Scientist: The target is the head-to-tail stopper: MSSRTISVPDIASESPLYEQSKKWLAENGIDENRVPLESVIVVTDESITYERIVLDENGVPVIGNGQYIQRESVTIPKLSAPETFGL

The starting binder is a nanobody: QVQLQESGGGVVGPGGSLRLACAFSGRIESTDLMAWFRQTPGEERDFVAAILLSDGRTSYGDFVEGRFTITRDNAKNTVNLQMNFLKPEDTADYYCAAIDVRRDRGGYEYWGQGTQVTVSS

Backbone model:
Amino acid sequence: MSSRTISVPDIASESPLYEQSKKWLAENGIDENRVPLESVIVVTDESITYERIVLDENGVPVIGNGQYIQRESVTIPKLSAPETFGL
Amino acid sequence: QVQLQESGGGVVGPGGSLRLACAFSGRIESTDLMAWFRQTPGEERDFVAAILLSDGRTSYGDFVEGRFTITRDNAKNTVNLQMNFLKPEDTADYYCAAIDVRRDRGGYEYWGQGTQVTVSS
């Protein structure tokens, strides 16, 4: 089993790789607007693990105790490899 | 860099209304969340209401019970809190806050100086 880390700042909206990363995330069902900018995405042969901003029932980011935006770690099946999108 | 300035606080009798405004300037992102909090001396800040700047979705603290409404005026770069049916327990300093939810580094990043609301019989 091999793993690879993708730094979100390297693929964010300021990045030359932004359009390719949008397509890759969408192909895997990931909403880029919920991915924290200082986080990383871990990609294995079979899965993608990333941090996601938690939303309440109205789709508003959840404010936790002490006024932090809550985040959760999510692991999903990998549907397409980042290399397919030039990443 | 975001700057926030609250206004509209004051003294009102029970059942009265006040409208708070939060003027903001600086860089605003589509992922920015703006919120109102309140605090009484010696207590933690309580969440009142939030609005997501991208599409106007809102969330309220349980104690609001439909009495307050948060809105954004894009033309004036303000976020407003309409407070109706005020109760003595609503007496507090009210703070406007902002955060880019994708850049959150341990809580709301920008705060106003607060505006006092006093509800007295």

Numbering sequentially along each chain rather than by an antibody scheme, how does it sit?

Colleague: Binder L33 in CDR1, framework F37 and F47, and I99 and V101 in CDR3 cover a hydrophobic patch of target P61, I63 and I69. CDR2 lies against target D56, G59 and V60, while binder R102 in CDR3 hydrogen-bonds to the target backbone. These structures and all the outcomes are computed, not measured in an experiment.

Scientist: What does L33W/R102H do? L33 touches target P61 and I63, and R102 bonds to the backbone of target E32, V35 and L37.

Colleague: Predicted affinity is far lower, with no reliable pose. Histidine probably lacks arginine's reach, though tryptophan could also crowd the patch.

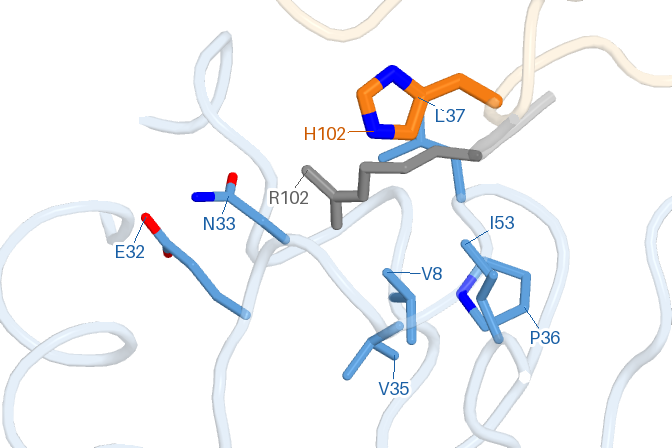
R102H overlaid on the parent's pose near target E32, V35 and L37, with the old side chain gray, the new orange and target residues blue. In every panel, a dashed line is a polar contact in that particular model; the text counts only contacts that most of the models share.

Scientist: And L33I/S59R? In CDR2, S59 hydrogen-bonds to target D56 and touches V60.

Colleague: This mutant is predicted to bind far more weakly and cannot be placed with confidence. Isoleucine's branching or arginine's length may fit poorly.

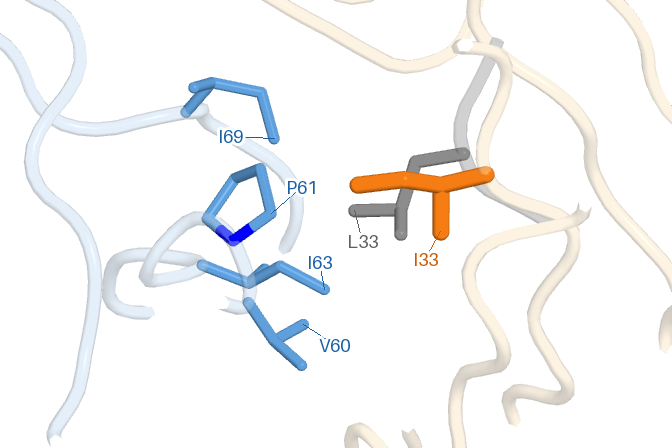
L33I beside target V60, P61, I63 and I69.

Scientist: What about D104S/G106D in CDR3? D104 grazes target E38 and R71, and G106 has no lasting contact.

Colleague: Predicted affinity is higher, so this becomes the parent. S104 rests on target I69, while D106 has no steady partner. Binder R45, R102 and R103 gain contacts with target Q67, Y18 and D10, respectively. A small, neutral residue at 104 may suit the hydrophobic patch's edge, but neither edit is isolated.

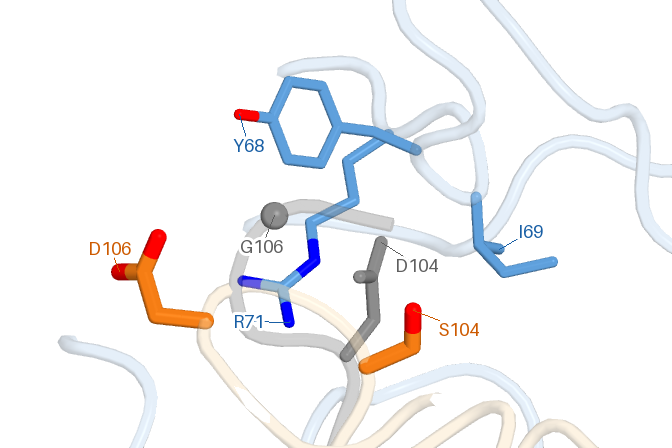
D104S/G106D with target Y68, I69 and R71.

Scientist: How does L33F/R57G fare? L33 now touches target I63, while R57 in CDR2 bonds to target N58's backbone and lies against G59.

Colleague: It underperforms badly in silico, leaving the pose uncertain. Glycine may loosen CDR2, although phenylalanine's share is unknown.

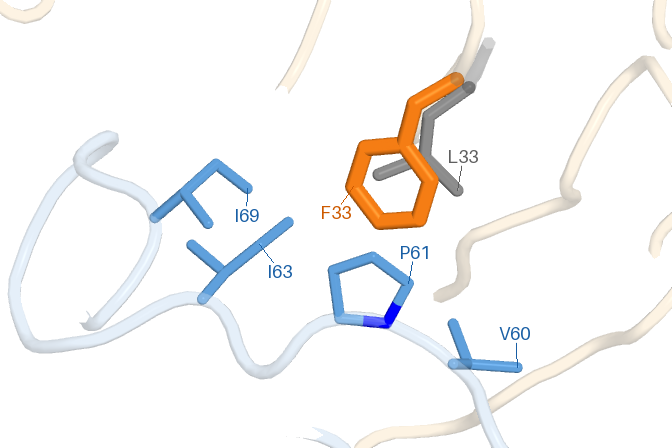
L33F near target V60, P61, I63 and I69.

Scientist: And S59Y/R103K/R105Q? S59 bonds to target D56, while R103 and R105 in CDR3 form salt bridges with target D10 and E51.

Colleague: The modelled interaction gets much weaker, and no dependable pose emerges. Bulk at 59 or the lost charge at 105 could be responsible.

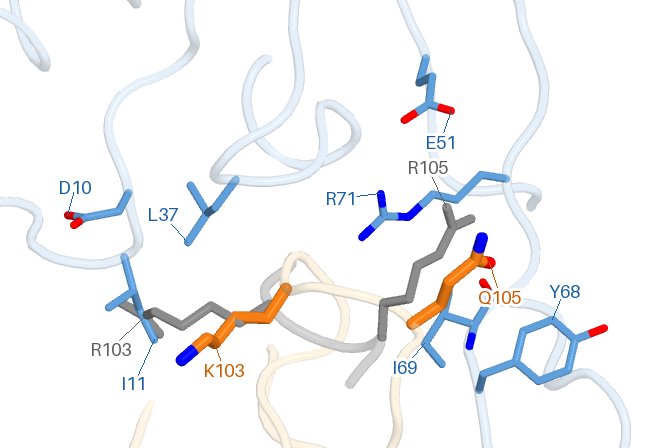
R103K/R105Q with target D10, L37, E51 and R71.

Scientist: What about A35Q/R57H/S104W? A35 in CDR1 grazes target I63, R57 meets target N58 and G59, and S104 touches target I69.

Colleague: It is predicted to bind far worse. Q35 still grazes I63, H57 keeps the N58 bond, and W104 covers target I69 and R71. However, binder R45 and W111 lose target Q67, and binder L52 loses target V60, suggesting that added bulk shifts the nanobody.

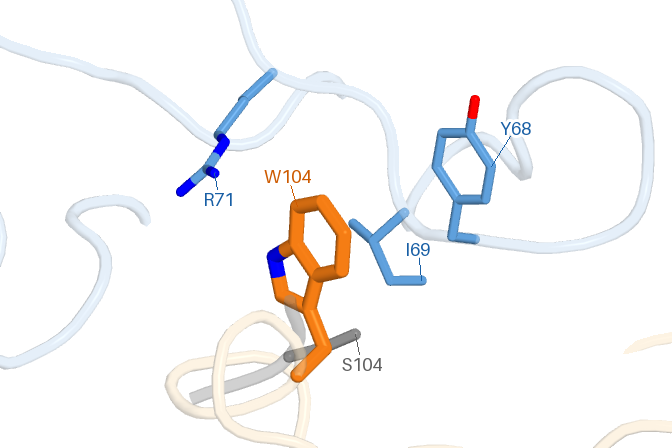
S104W beside target Y68, I69 and R71.

Scientist: And T58I/I99K/R102D? T58's backbone bonds to target N58, I99 touches target I69, and R102 holds the target backbone and Y18.

Colleague: Predicted affinity is much lower, without a trustworthy pose. Aspartate cannot replace arginine's side-chain hydrogen-bond donors, and lysine puts charge by the hydrophobic patch. Either could hurt.

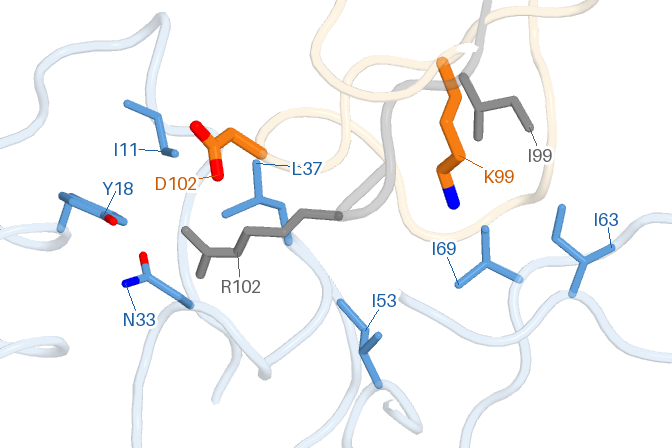
R102D/I99K overlaid on the parent's pose near target Y18, N33, L37 and I69.

Scientist: What does V101L/S104F do? V101 sits among target I53, P61 and I69, and S104 also touches I69.

Colleague: It is predicted to bind more weakly. L101 keeps those partners and F104's backbone bonds to target R71, but binder R102 and R103 lose their bonds to target E32 and D10. The larger side chains may displace CDR3.

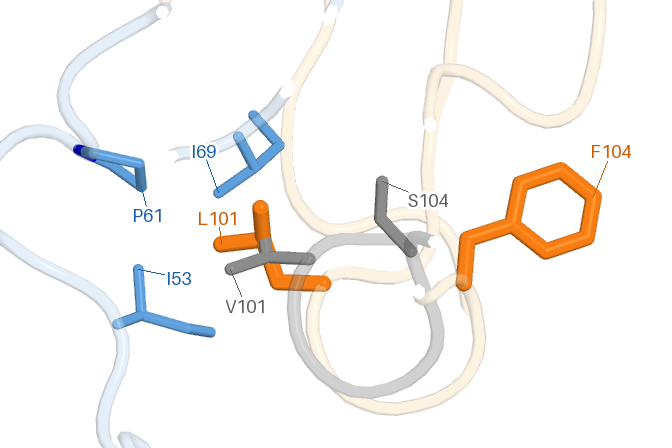
V101L/S104F with target I53, P61 and I69.

Scientist: And I99T/S104D, where both old residues touch target I69?

Colleague: This mutant underperforms in silico. Both I69 contacts disappear, a plausible cause, and D104 only brushes target R71.

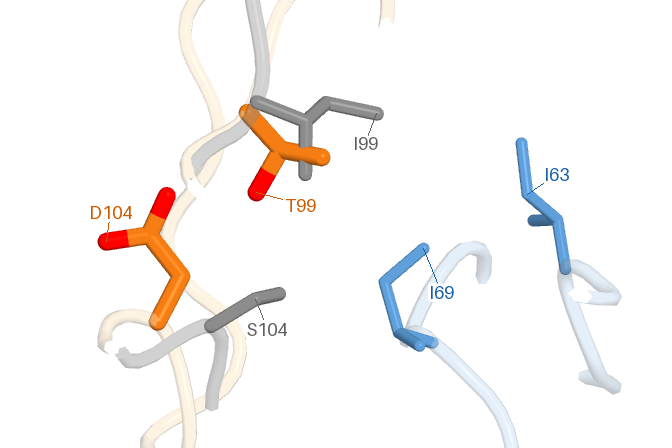
S104D/I99T near target I63 and I69.

Scientist: How about L33N/T58V/V101K? L33 and V101 cover the target's hydrophobic patch, and T58 bonds to target N58.

Colleague: The modelled interaction gets far weaker, and its geometry is unresolved. Burying polar and charged groups on that patch is probably costly.

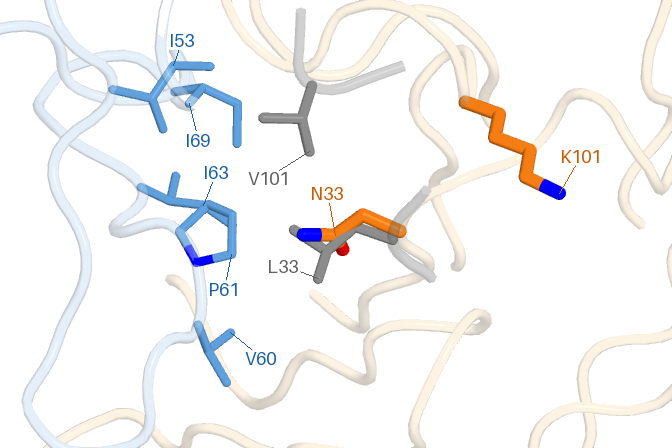
V101K/L33N overlaid on the parent's pose near target I53, P61, I63 and I69.

Scientist: And I99T/V101R? Both old residues touch target I69, with V101 also against I53 and P61.

Colleague: Predicted affinity is far lower. R101 keeps only target P61, T99 grazes I69, and binder R102 loses its bonds to target Y18 and E32. Arginine seems too long and polar for valine's niche.

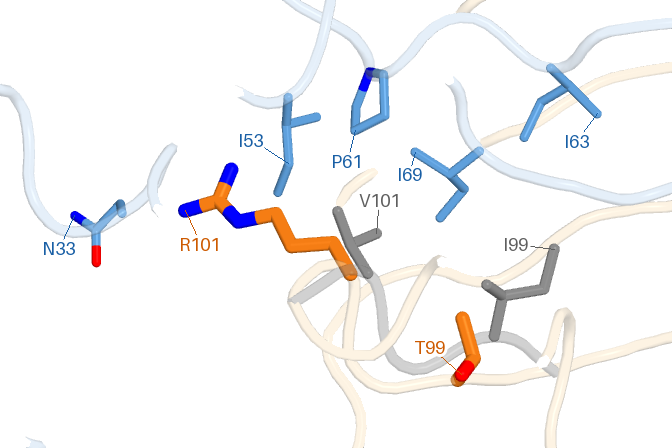
V101R/I99T with target I53, P61 and I69.

Scientist: What about D100K/Y108F? Neither CDR3 residue has a steady target contact.

Colleague: It is predicted to bind more tightly and becomes the parent. F108 settles against target I63 and Q67, its backbone bonding to Q67, while K100 has no steady partner. Dropping the hydroxyl may help the ring pack, though the charge reversal could act indirectly.

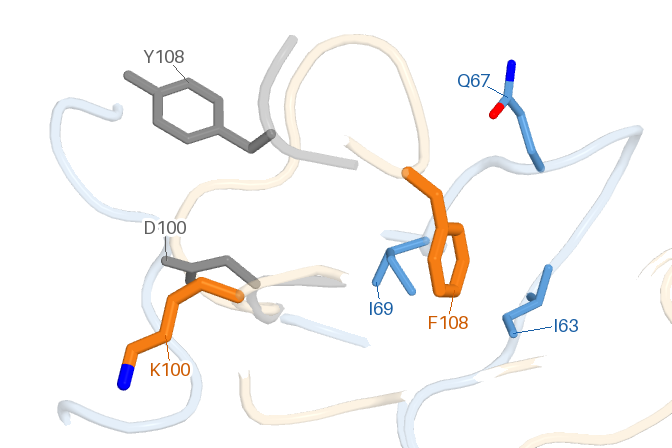
Y108F/D100K near target I63, Q67 and I69, with the earlier binder overlaid on the new pose.

Scientist: And A50L/R103K/F108M? A50 in CDR2 grazes target I63, R103 meets target D10 and L37, and F108 has those new contacts.

Colleague: Predicted affinity is about the same, so the parent stays. L50 reaches target V60 and I63, and K103 keeps both partners, but M108 only brushes I63 and Q67, and binder S59 loses its contacts. Gains and losses may cancel.

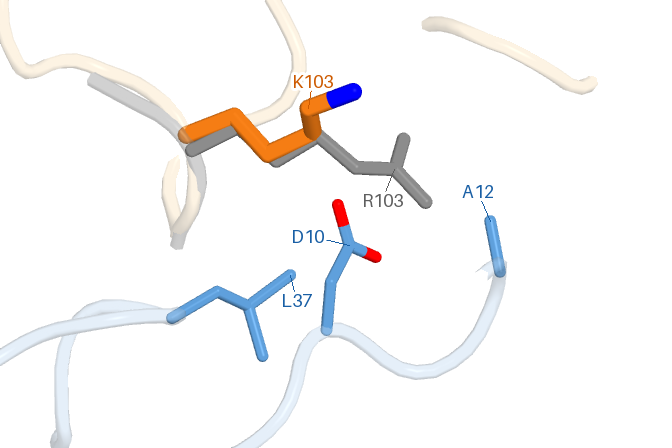
R103K with target D10, A12 and L37.

Scientist: What does L33F/T58Q do? In this parent, L33 touches target P61, and T58 skims target N58 and V60.

Colleague: The modelled interaction is essentially as strong as before, and neither edit is kept. F33 spans target V60, P61, I63 and I69, while Q58 skims V60. Binder S59 and F108 lose hydrogen bonds, perhaps offsetting the broader packing.

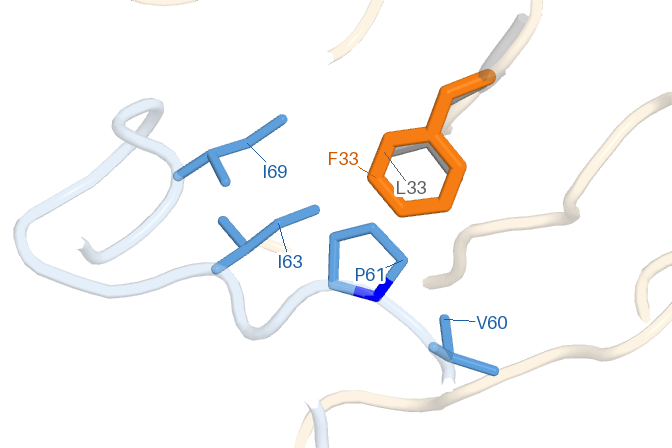
L33F with target V60, P61, I63 and I69.

Scientist: And A35N/R102S? A35 has no steady contact, while R102 bonds to target E32, V35 and L37.

Colleague: This one is predicted to bind much worse. N35 grazes target I63, and S102 retains only the backbone-to-backbone bond with L37. Losing arginine's side-chain grip is the likelier cause.

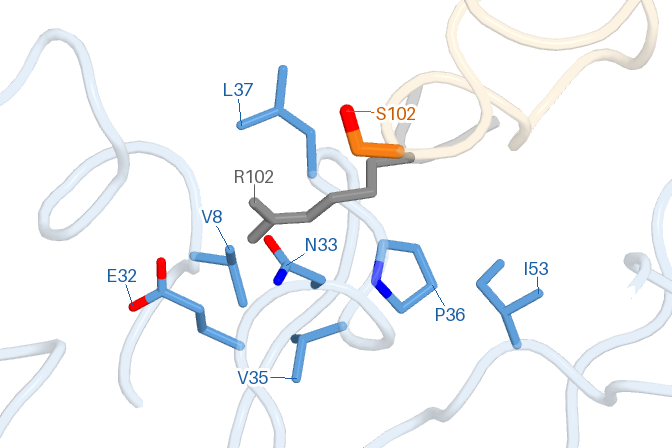
R102S near target E32, N33, V35 and L37.

Scientist: How about K100D/S104D/D106Y? K100 has no steady partner, S104 touches target I69, and D106 grazes target Y68.

Colleague: Predicted affinity is lower. D100 stays unengaged and Y106 brushes target Q67 and Y68. D104 keeps I69 and gains a salt bridge to target R71, while binder R103 loses its bridge to target D10. The contacts don't clearly explain the drop.

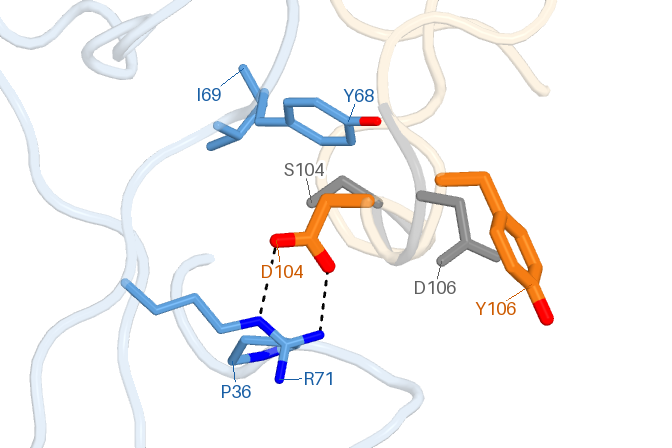
S104D/D106Y with target Y68, I69 and R71.

Scientist: And L33F/I99T/E109S? L33 touches target P61, while I99 and E109 in CDR3 have no steady contact in this parent.

Colleague: It outperforms the parent in silico and replaces it. F33 spans target V60, P61, I63 and I69, T99 grazes I69, and S109 stays unengaged. The backbones of binder S104 and R105 gain bonds to target E38, although the bonds to target D56 and D10 go. Broader packing and a resettled CDR3 may work together, since F33 brings no gain alongside T58Q.

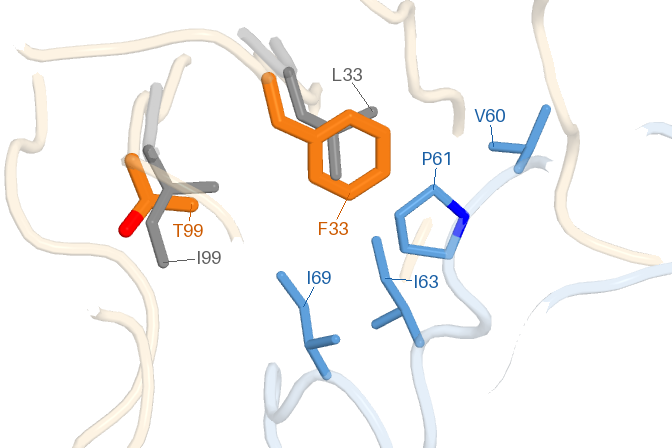
L33F/I99T beside target V60, P61, I63 and I69.

Scientist: Which design is best overall?

Colleague: That mutant, carrying L33F/I99T/D100K/D104S/G106D/Y108F/E109S. It is predicted to bind far better than the start, with a confidently modelled interface.

Its sequence is: QVQLQESGGGVVGPGGSLRLACAFSGRIESTDFMAWFRQTPGEERDFVAAILLSDGRTSYGDFVEGRFTITRDNAKNTVNLQMNFLKPEDTADYYCAATKVRRSRDGFSYWGQGTQVTVSS

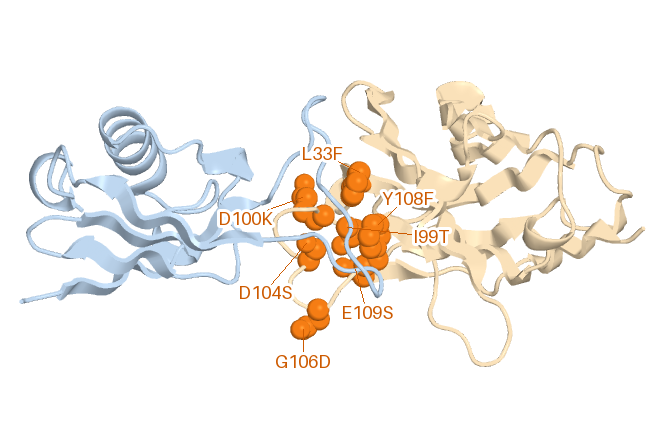
The whole final complex, with the target pale blue, the binder pale orange and side chains that differ from the start as orange spheres.

Scientist: So what does this target want from a binder?

Colleague: The predictions favor hydrophobic cover over target V60, P61, I63 and I69, supplied by phenylalanines at binder 33, 37, 47 and 108, leucine at 52 and a compact valine at 101. They also favor arginine at binder 102 to reach the backbone of target E32 and V35, and a small, neutral residue at 104.

They argue against shortening binder R102, putting charge at 101, or placing an aromatic or aspartate at 104. The salt bridge to target D10 and the hydrogen bond to target D56 appear dispensable. Because every mutant combines edits, each of these preferences remains an inference.